# Fitting a minibinder to a DUF371 protein

The surface this binder covers is mostly loops, rich in charged side chains and tyrosines, with a small contribution from strands. It belongs to a DUF371 domain-containing protein from the TACK group of archaea. The binder is an 84-residue helical miniprotein that starts out making most of its contacts through helix 4.

Target sequence: MLLKEVFKAWGHPNVKATHKTTLEITREDYLTPRGDCIVAIKSERSVADLNHNLKQALMQRNARVTLKLKVLDVEDVVTGFGNEKLLLTSQMSMVCRKSDYICPRTLMIKCDKSAADIDRELIRYLKQGAQVEVTIEVEV

Starting binder: MLERLIAAAPPSDAAFARYLREAEEELGRYETAEEVPRFMARQGPALHRALVARGISEDDRQDVFNQIWRHGDRLEHRRRAALQ

This is the structural model for those sequences.
């Protein structure tokens, strides 16, 4: 069974995308250089306000998850896993983690990419403040 | 911030969860960004040692501390927005 949600977020001049183990998308409308895991701001969604059925799928033991980021013709994909212990309670953001560490912001774990691994052409558009289309797919 | 860590802490580590909860409540009561560096000076070394002792990786520990520093950024942002 495949579940999908699509929403928008925006880049920002302070996007660095240099964090080696996480990638974050936030609803906040500002970004300082401290946010080196953040690739997009003003997100229409946090983990808490994702579609209910998608959240239930994320919390299955065998959930396989993809997050796609697309600006114009440029896209990149992060793959990872859901987990039955995910909380999905943060109203602020969502985080993809290479580790298996779970907190209220964690969307998915054991990811193949962090912010530092995202295509630098995509990051260049995000540094210009471009709108990014975010697609989350969960297969259970 | 630290409440997020509390939720992730193993159930068998109740003392750590309690420590984190108390710190989270203190951080949540702050009204100015300057209170965060004071918290870090007072509590940072102990929190660091506690995370190391529990095998939390350097990168995940960095994420934890970055969230506390970003709390200060959030407080300052709200203050500036309120002055407009």
């Amino acid at each position: 069974m495949l579940l999908k949600e699509v929403f928008k977020a925006w880049g920002h001049p302070n996007v660095k995308a240099t964090h080696k183990t996480t990638l974050e998308i936030t609803r906040e409308d500002y970004l300082t250089p401290r946010g080196d895991c953040i690739v997009a701001i003003k997100s229409e969604r946090s983990v808490a306000d994702l579609n209910h059925n998608l959240k239930q799928a994320l919390m299955q033991r065998n959930a396989r998850v993809t997050l796609k980021l697309k600006v114009l013709d440029v896209e990149d994909v992060v793959t990872g896993f859901g987990n039955e212990k995910l909380l999905l309670t943060s109203q602020m953001s969502m985080v993809c983690r290479k580790s298996d560490y779970i907190c209220p912001r964690t969307l998915m774990i054991k990811c193949d990419k962090s912010a530092a691994d995202i295509d630098r052409e995509l990051i260049r558009y995000l540094k210009q403040g471009a709108q990014v289309e975010v697609t989350i797919e969960v297969e259970v | 911030m630290l409440e997020r860590l509390i939720a992730a802490a193993p159930p068998s580590d109740a003392a750590f969860a309690r420590y984190l909860r108390e710190a989270e409540e203190e951080l949540g009561r702050y009204e100015t960004a300057e209170e965060v560096p004071r918290f870090m000076a007072r509590q940072g070394p102990a929190l660091h040692r506690a995370l190391v002792a529990r095998g939390i990786s350097e990168d995940d520990r960095q994420d934890v501390f970055n969230q506390i520093w970003r709390h200060g950024d959030r407080l300052e942002h709200r203050r500036r927005a309120a002055l407009q």

All structures and outcomes here are computational predictions, with no experimental measurement behind them. Each candidate makes replacements in the template, the best binder so far, and is compared with it.

## 1. D60->Q

D60->Q, in helix 4, is predicted to strengthen binding. Aspartate hydrogen-bonds to target S99 and rests against Y101; neutral glutamine keeps only the Y101 contact. The pose shifts: binder D59 leaves target T21 for S99 and Y101, and binder R4 reaches target L87. The gain may come from this resettling. Q60 enters the template.

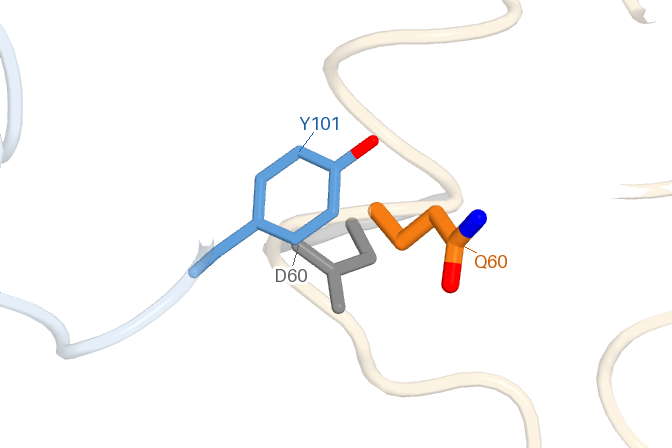
D60->Q near target Y101, with the old binder laid onto the new pose; the old side chain is gray, the new one orange and the target's residues blue. Each close-up shows one of several predicted models, with close polar atoms joined by dashes; the text counts only contacts that most of the models share.

## 2. Q60->D, H77->L

Together, Q60->D and H77->L are computed to be strongly unfavorable, leaving no reliable pose. Leucine cannot reproduce the hydrogen bond from binder H77 to target D29. Since the starting binder docks with D60, leucine is the likelier culprit, though it is not tested alone.

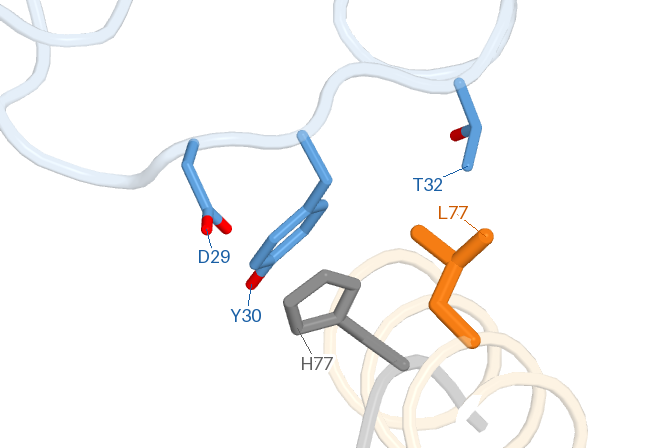
H77->L beside target D29, Y30 and T32.

## 3. Q62->N, D73->H

The pair Q62->N and D73->H is predicted to be very harmful, and the docking becomes uncertain. In the template, Q62 hydrogen-bonds to target H19, while D73 hydrogen-bonds to target T32 and forms a salt bridge with R34. Asparagine has less reach and histidine lacks the negative charge; either could matter.

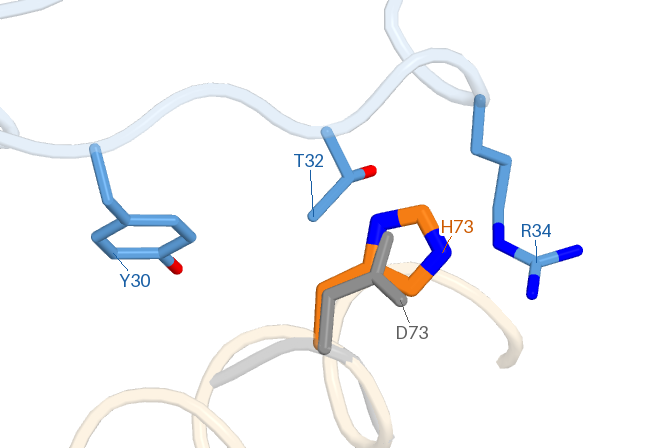
D73->H near target Y30, T32 and R34, with the candidate laid onto the template's pose.

## 4. W69->Q, H77->M

Combining W69->Q with H77->M is predicted to weaken binding sharply. No dependable pose emerges. Both replacements remove rings from helix 4: W69 lies against target R34, and H77 against target Y30. Methionine is also a poor hydrogen-bond partner for target D29.

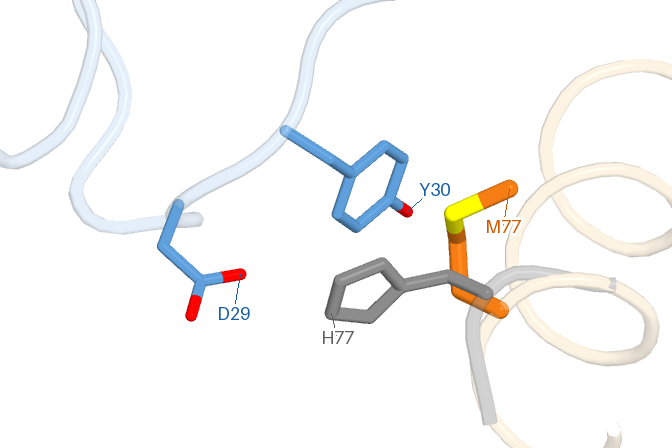
H77->M next to target D29 and Y30.

## 5. H48->E, Q62->D, D63->E, Q67->H

H48->E, Q62->D, D63->E and Q67->H are computed to be highly unfavorable as a set, with no trustworthy placement. Binder D63 normally bridges target R97 and R105, and the longer glutamate may misplace that charge. But Q62 at target H19 and Q67 at target R105 change too, as does H48, which has no steady contact, so the cause is unresolved.

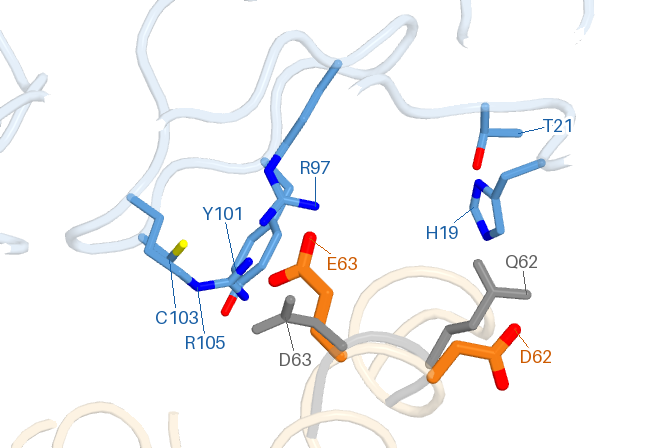
Q62->D and D63->E among target H19, R97, Y101 and R105, with the candidate laid onto the template's pose.

## 6. R4->Y, Q60->V, D73->A, H77->W

This candidate, with R4->Y, Q60->V, D73->A and H77->W, is predicted to weaken binding. Y4 keeps arginine's contacts with target L87 and P104, adds C103 and hydrogen-bonds to the I102 backbone. V60 and W77 preserve their predecessors' contacts. Alanine, however, loses the hydrogen bond to target T32 and the salt bridge to R34, plausibly outweighing any gain.

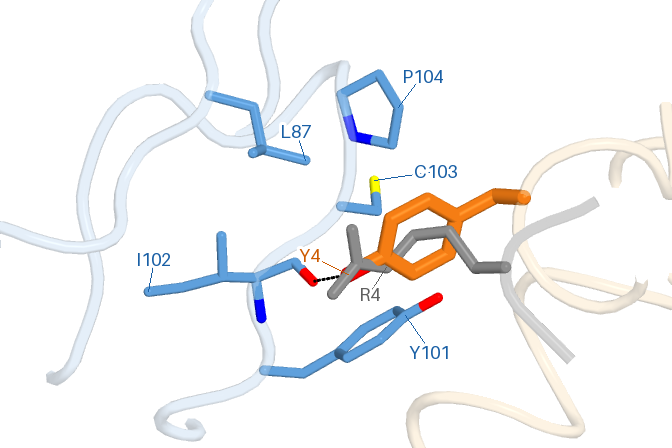
R4->Y with target L87, I102, C103 and P104.

## 7. Q60->Y, R74->D

A large loss of binding is predicted for Q60->Y with R74->D, which yield no convincing pose. Binder R74 pairs with target E28 and touches M92, so aspartate could turn attraction into repulsion. Tyrosine might also crowd target Y101.

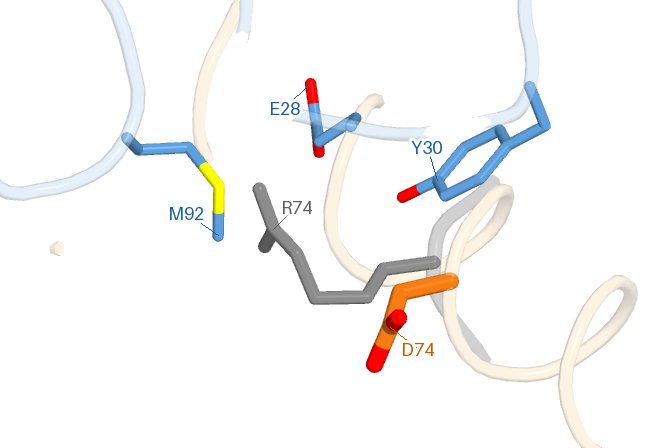
R74->D near target E28, Y30 and M92.

## 8. R4->F, A17->L

R4->F and A17->L are jointly computed to be favorable. In helix 1, arginine touches target L87 and P104; phenylalanine also covers Y101, I102 and C103. An aromatic ring suits this largely nonpolar patch and probably explains the gain, although L17, in helix 2 with no steady target contact, could contribute. Both carry forward.

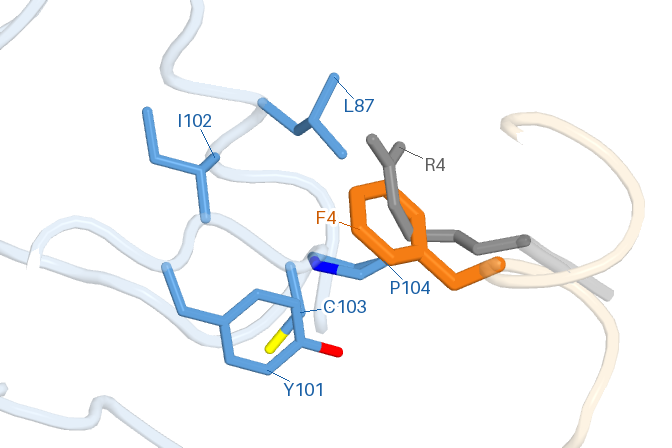
R4->F against target L87, Y101, I102, C103 and P104.

## 9. T32->V

In a binder loop, T32->V is predicted to be harmful. Neither side chain steadily touches the target, so the effect seems indirect. Binder F4 loses target L87, I102 and C103, while binder A7 picks up C103 and binder R70 reaches target R34. The template keeps threonine.

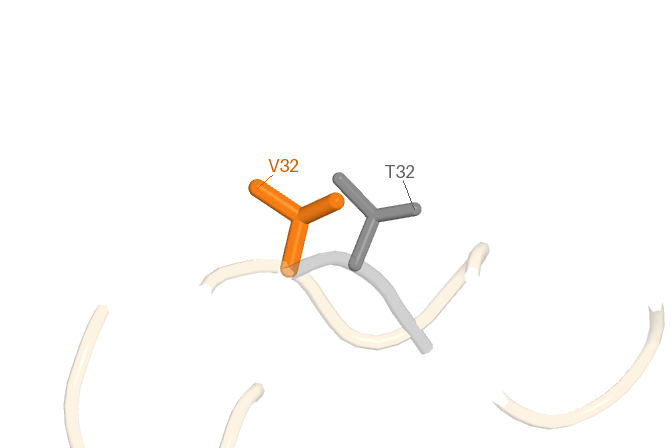
T32->V in the binder, with no target residue close enough to draw.

## 10. D59->E, Q60->Y, Q67->K, D73->S

Making D59->E, Q60->Y, Q67->K and D73->S at once is computed to be very unfavorable, and the binder finds no clear pose. Serine gives up the salt bridge to target R34, and lysine brings positive charge toward target R105. The contacts of binder D59 with target S99 and of Q60 with target Y101 may suffer too.

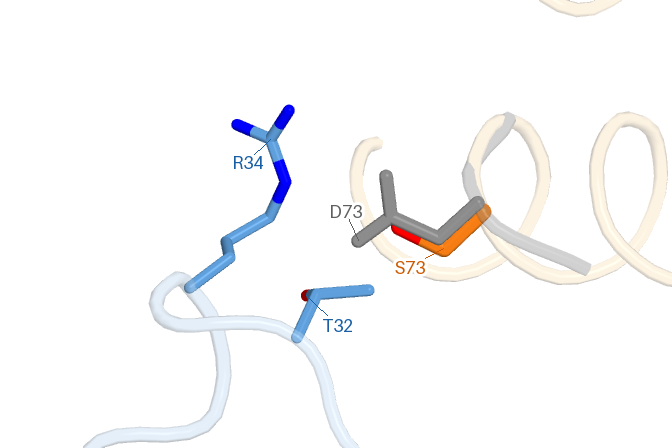
D73->S by target T32 and R34, with the candidate laid onto the template's pose.

## 11. F16->Y

F16->Y is predicted to be harmless, with no clear benefit. This helix 2 position makes no lasting target contact with or without the added hydroxyl. The template retains F16.

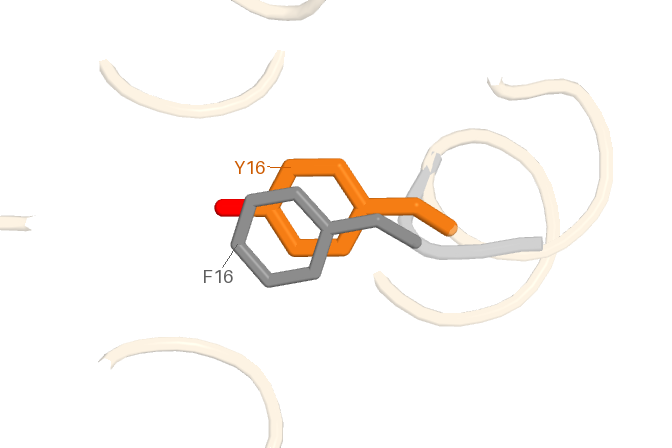
F16->Y, with no target residue near enough to show.

## 12. G28->R, N66->R

Introducing G28->R and N66->R is predicted to weaken binding greatly, and no reliable complex forms. Binder G28, in helix 2, has no steady target contact, and N66 only grazes target R34. These contacts do not explain the loss.

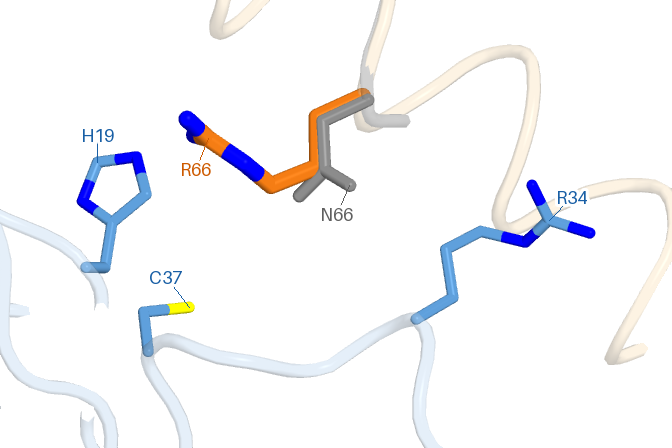
N66->R near target H19, R34 and C37, with the candidate laid onto the template's pose.

## 13. D63->V, N66->Q

D63->V plus N66->Q is computed to be strongly unfavorable, leaving the pose unresolved. Valine cannot form salt bridges with target R97 and R105. That seems a greater cost than lengthening binder N66, which hardly reaches the target, but the replacements are not separated.

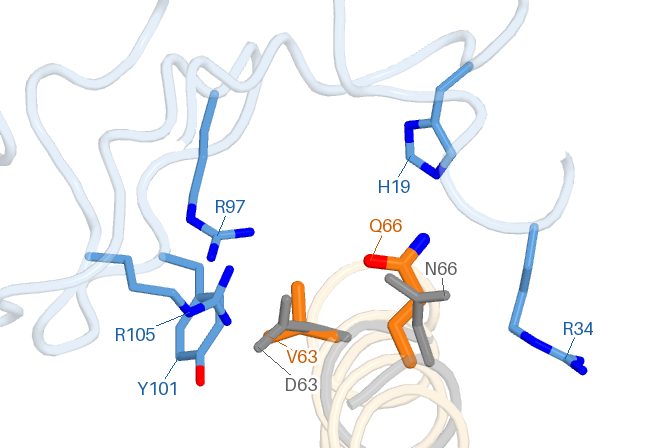
D63->V and N66->Q near target H19, R34, R97 and R105, with the candidate laid onto the template's pose.

## 14. T32->V, H48->F, Q62->D, N66->R

The combination of T32->V, H48->F, Q62->D and N66->R is predicted to be helpful. Where Q62 only brushes target H19 and T21, D62 hydrogen-bonds to H19. R66 lies along H19 and forms a salt bridge with target D36. Binder D59 loses its hydrogen bond to target S99, and V32 and F48 make no steady target contact.

D62 and R66 each appeared in an earlier losing candidate. They sit a helical turn apart, so their opposite charges may support each other, though no candidate isolates the pair. All four replacements join the template.

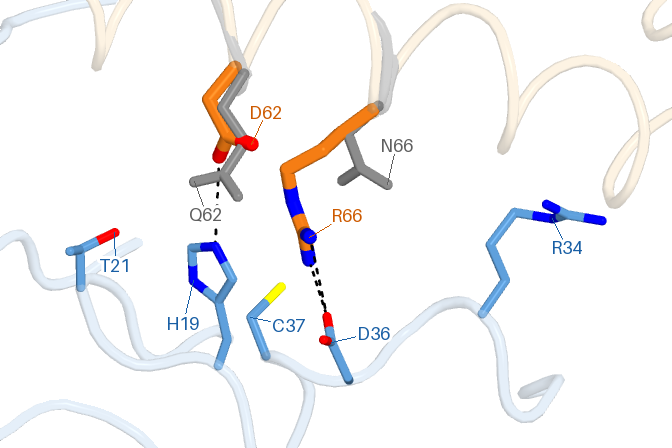
N66->R and Q62->D with target H19, T21, R34 and D36.

## 15. Q67->M, R74->W

Q67->M and R74->W together are predicted to strengthen binding. Methionine keeps glutamine's contact with target R105, perhaps suiting the arginine's nonpolar stem. Tryptophan trades the salt bridge to target E28 for contact with the aromatic Y30, so position 74 evidently need not be positive. Both are kept, though their separate effects are unknown.

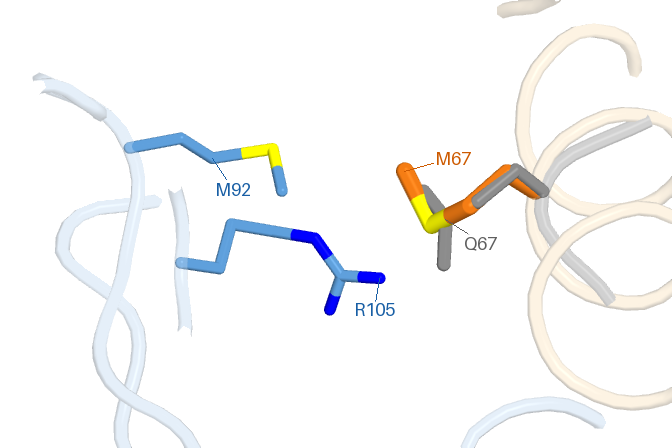
Q67->M beside target M92 and R105.

## 16. F4->R, L17->A

Reverting F4->R and L17->A is computed to be highly unfavorable. Arginine makes no steady contact with the patch phenylalanine covered, and binder M67 loses target R105. New hydrogen bonds, from binder D59 to target S99 and binder D63 to target Y101, do not compensate. This supports F4 as an anchor, though position 17 again changes with it.

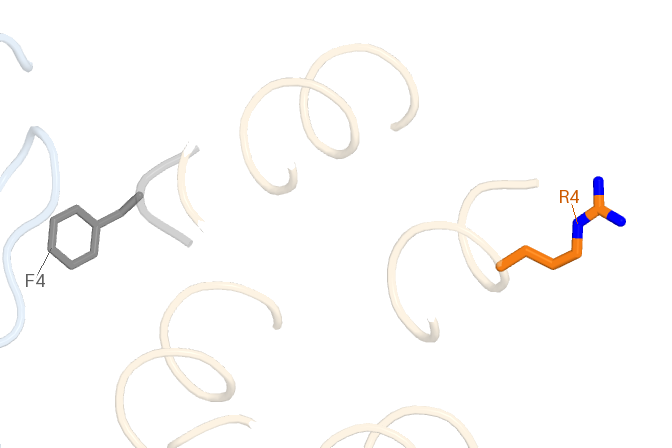
F4->R, with the old binder laid onto the new pose and no target residue close enough to draw.

## 17. W69->E

On its own, W69->E is predicted to weaken binding. Tryptophan rests against target R34, whereas glutamate scarcely reaches it despite the complementary charge. A broad ring apparently serves better here, perhaps through a cation–pi interaction. W69 stays.

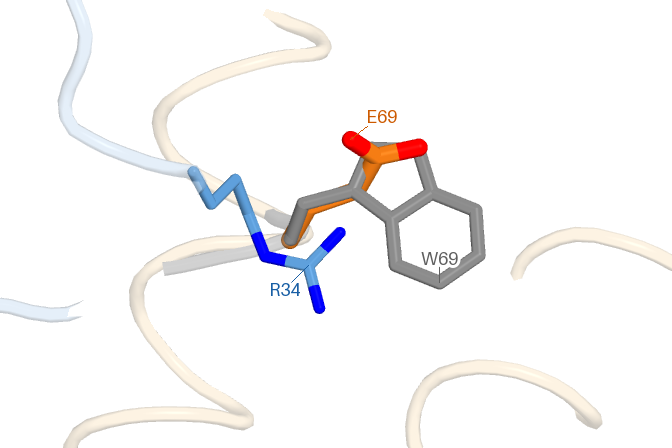
W69->E next to target R34.

## What the target favors

Candidate 15 is the best overall, with a confidently modelled interface and far stronger predicted binding than the start.

Final binder: MLEFLIAAAPPSDAAFLRYLREAEEELGRYEVAEEVPRFMARQGPALFRALVARGISEDQRDDVFRMIWRHGDWLEHRRRAALQ

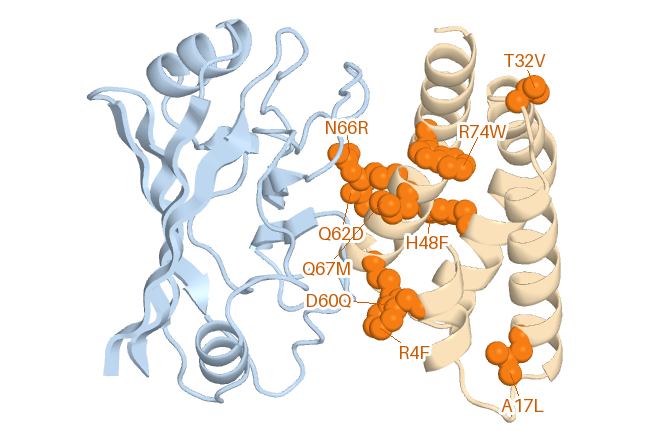
The final complex, with the target pale blue, the binder pale orange and side chains that differ from the start as orange spheres.

The predictions favor aromatic anchors around a core of paired charges. Binder F4 covers target L87 and Y101 through P104, W69 rests on R34, and W74 meets Y30. Binder H77 also touches Y30 and offers a hydrogen-bond donor to target D29.

Acidic side chains suit binder positions 63, facing target R97 and R105, and 73, facing target T32 and R34. Basic ones fit at 66, opposite target D36, and at 70, opposite E24 and E28, although R70 is never varied. Binder D62 hydrogen-bonds to target H19, while neutral Q60 and M67 lie against target Y101 and R105.

The predictions argue against aspartate at binder position 60 and glutamate at 69. Less firmly, because these replacements come in groups, they discourage arginine at 4, aspartate at 74, leucine or methionine at 77, and replacing D63 or D73.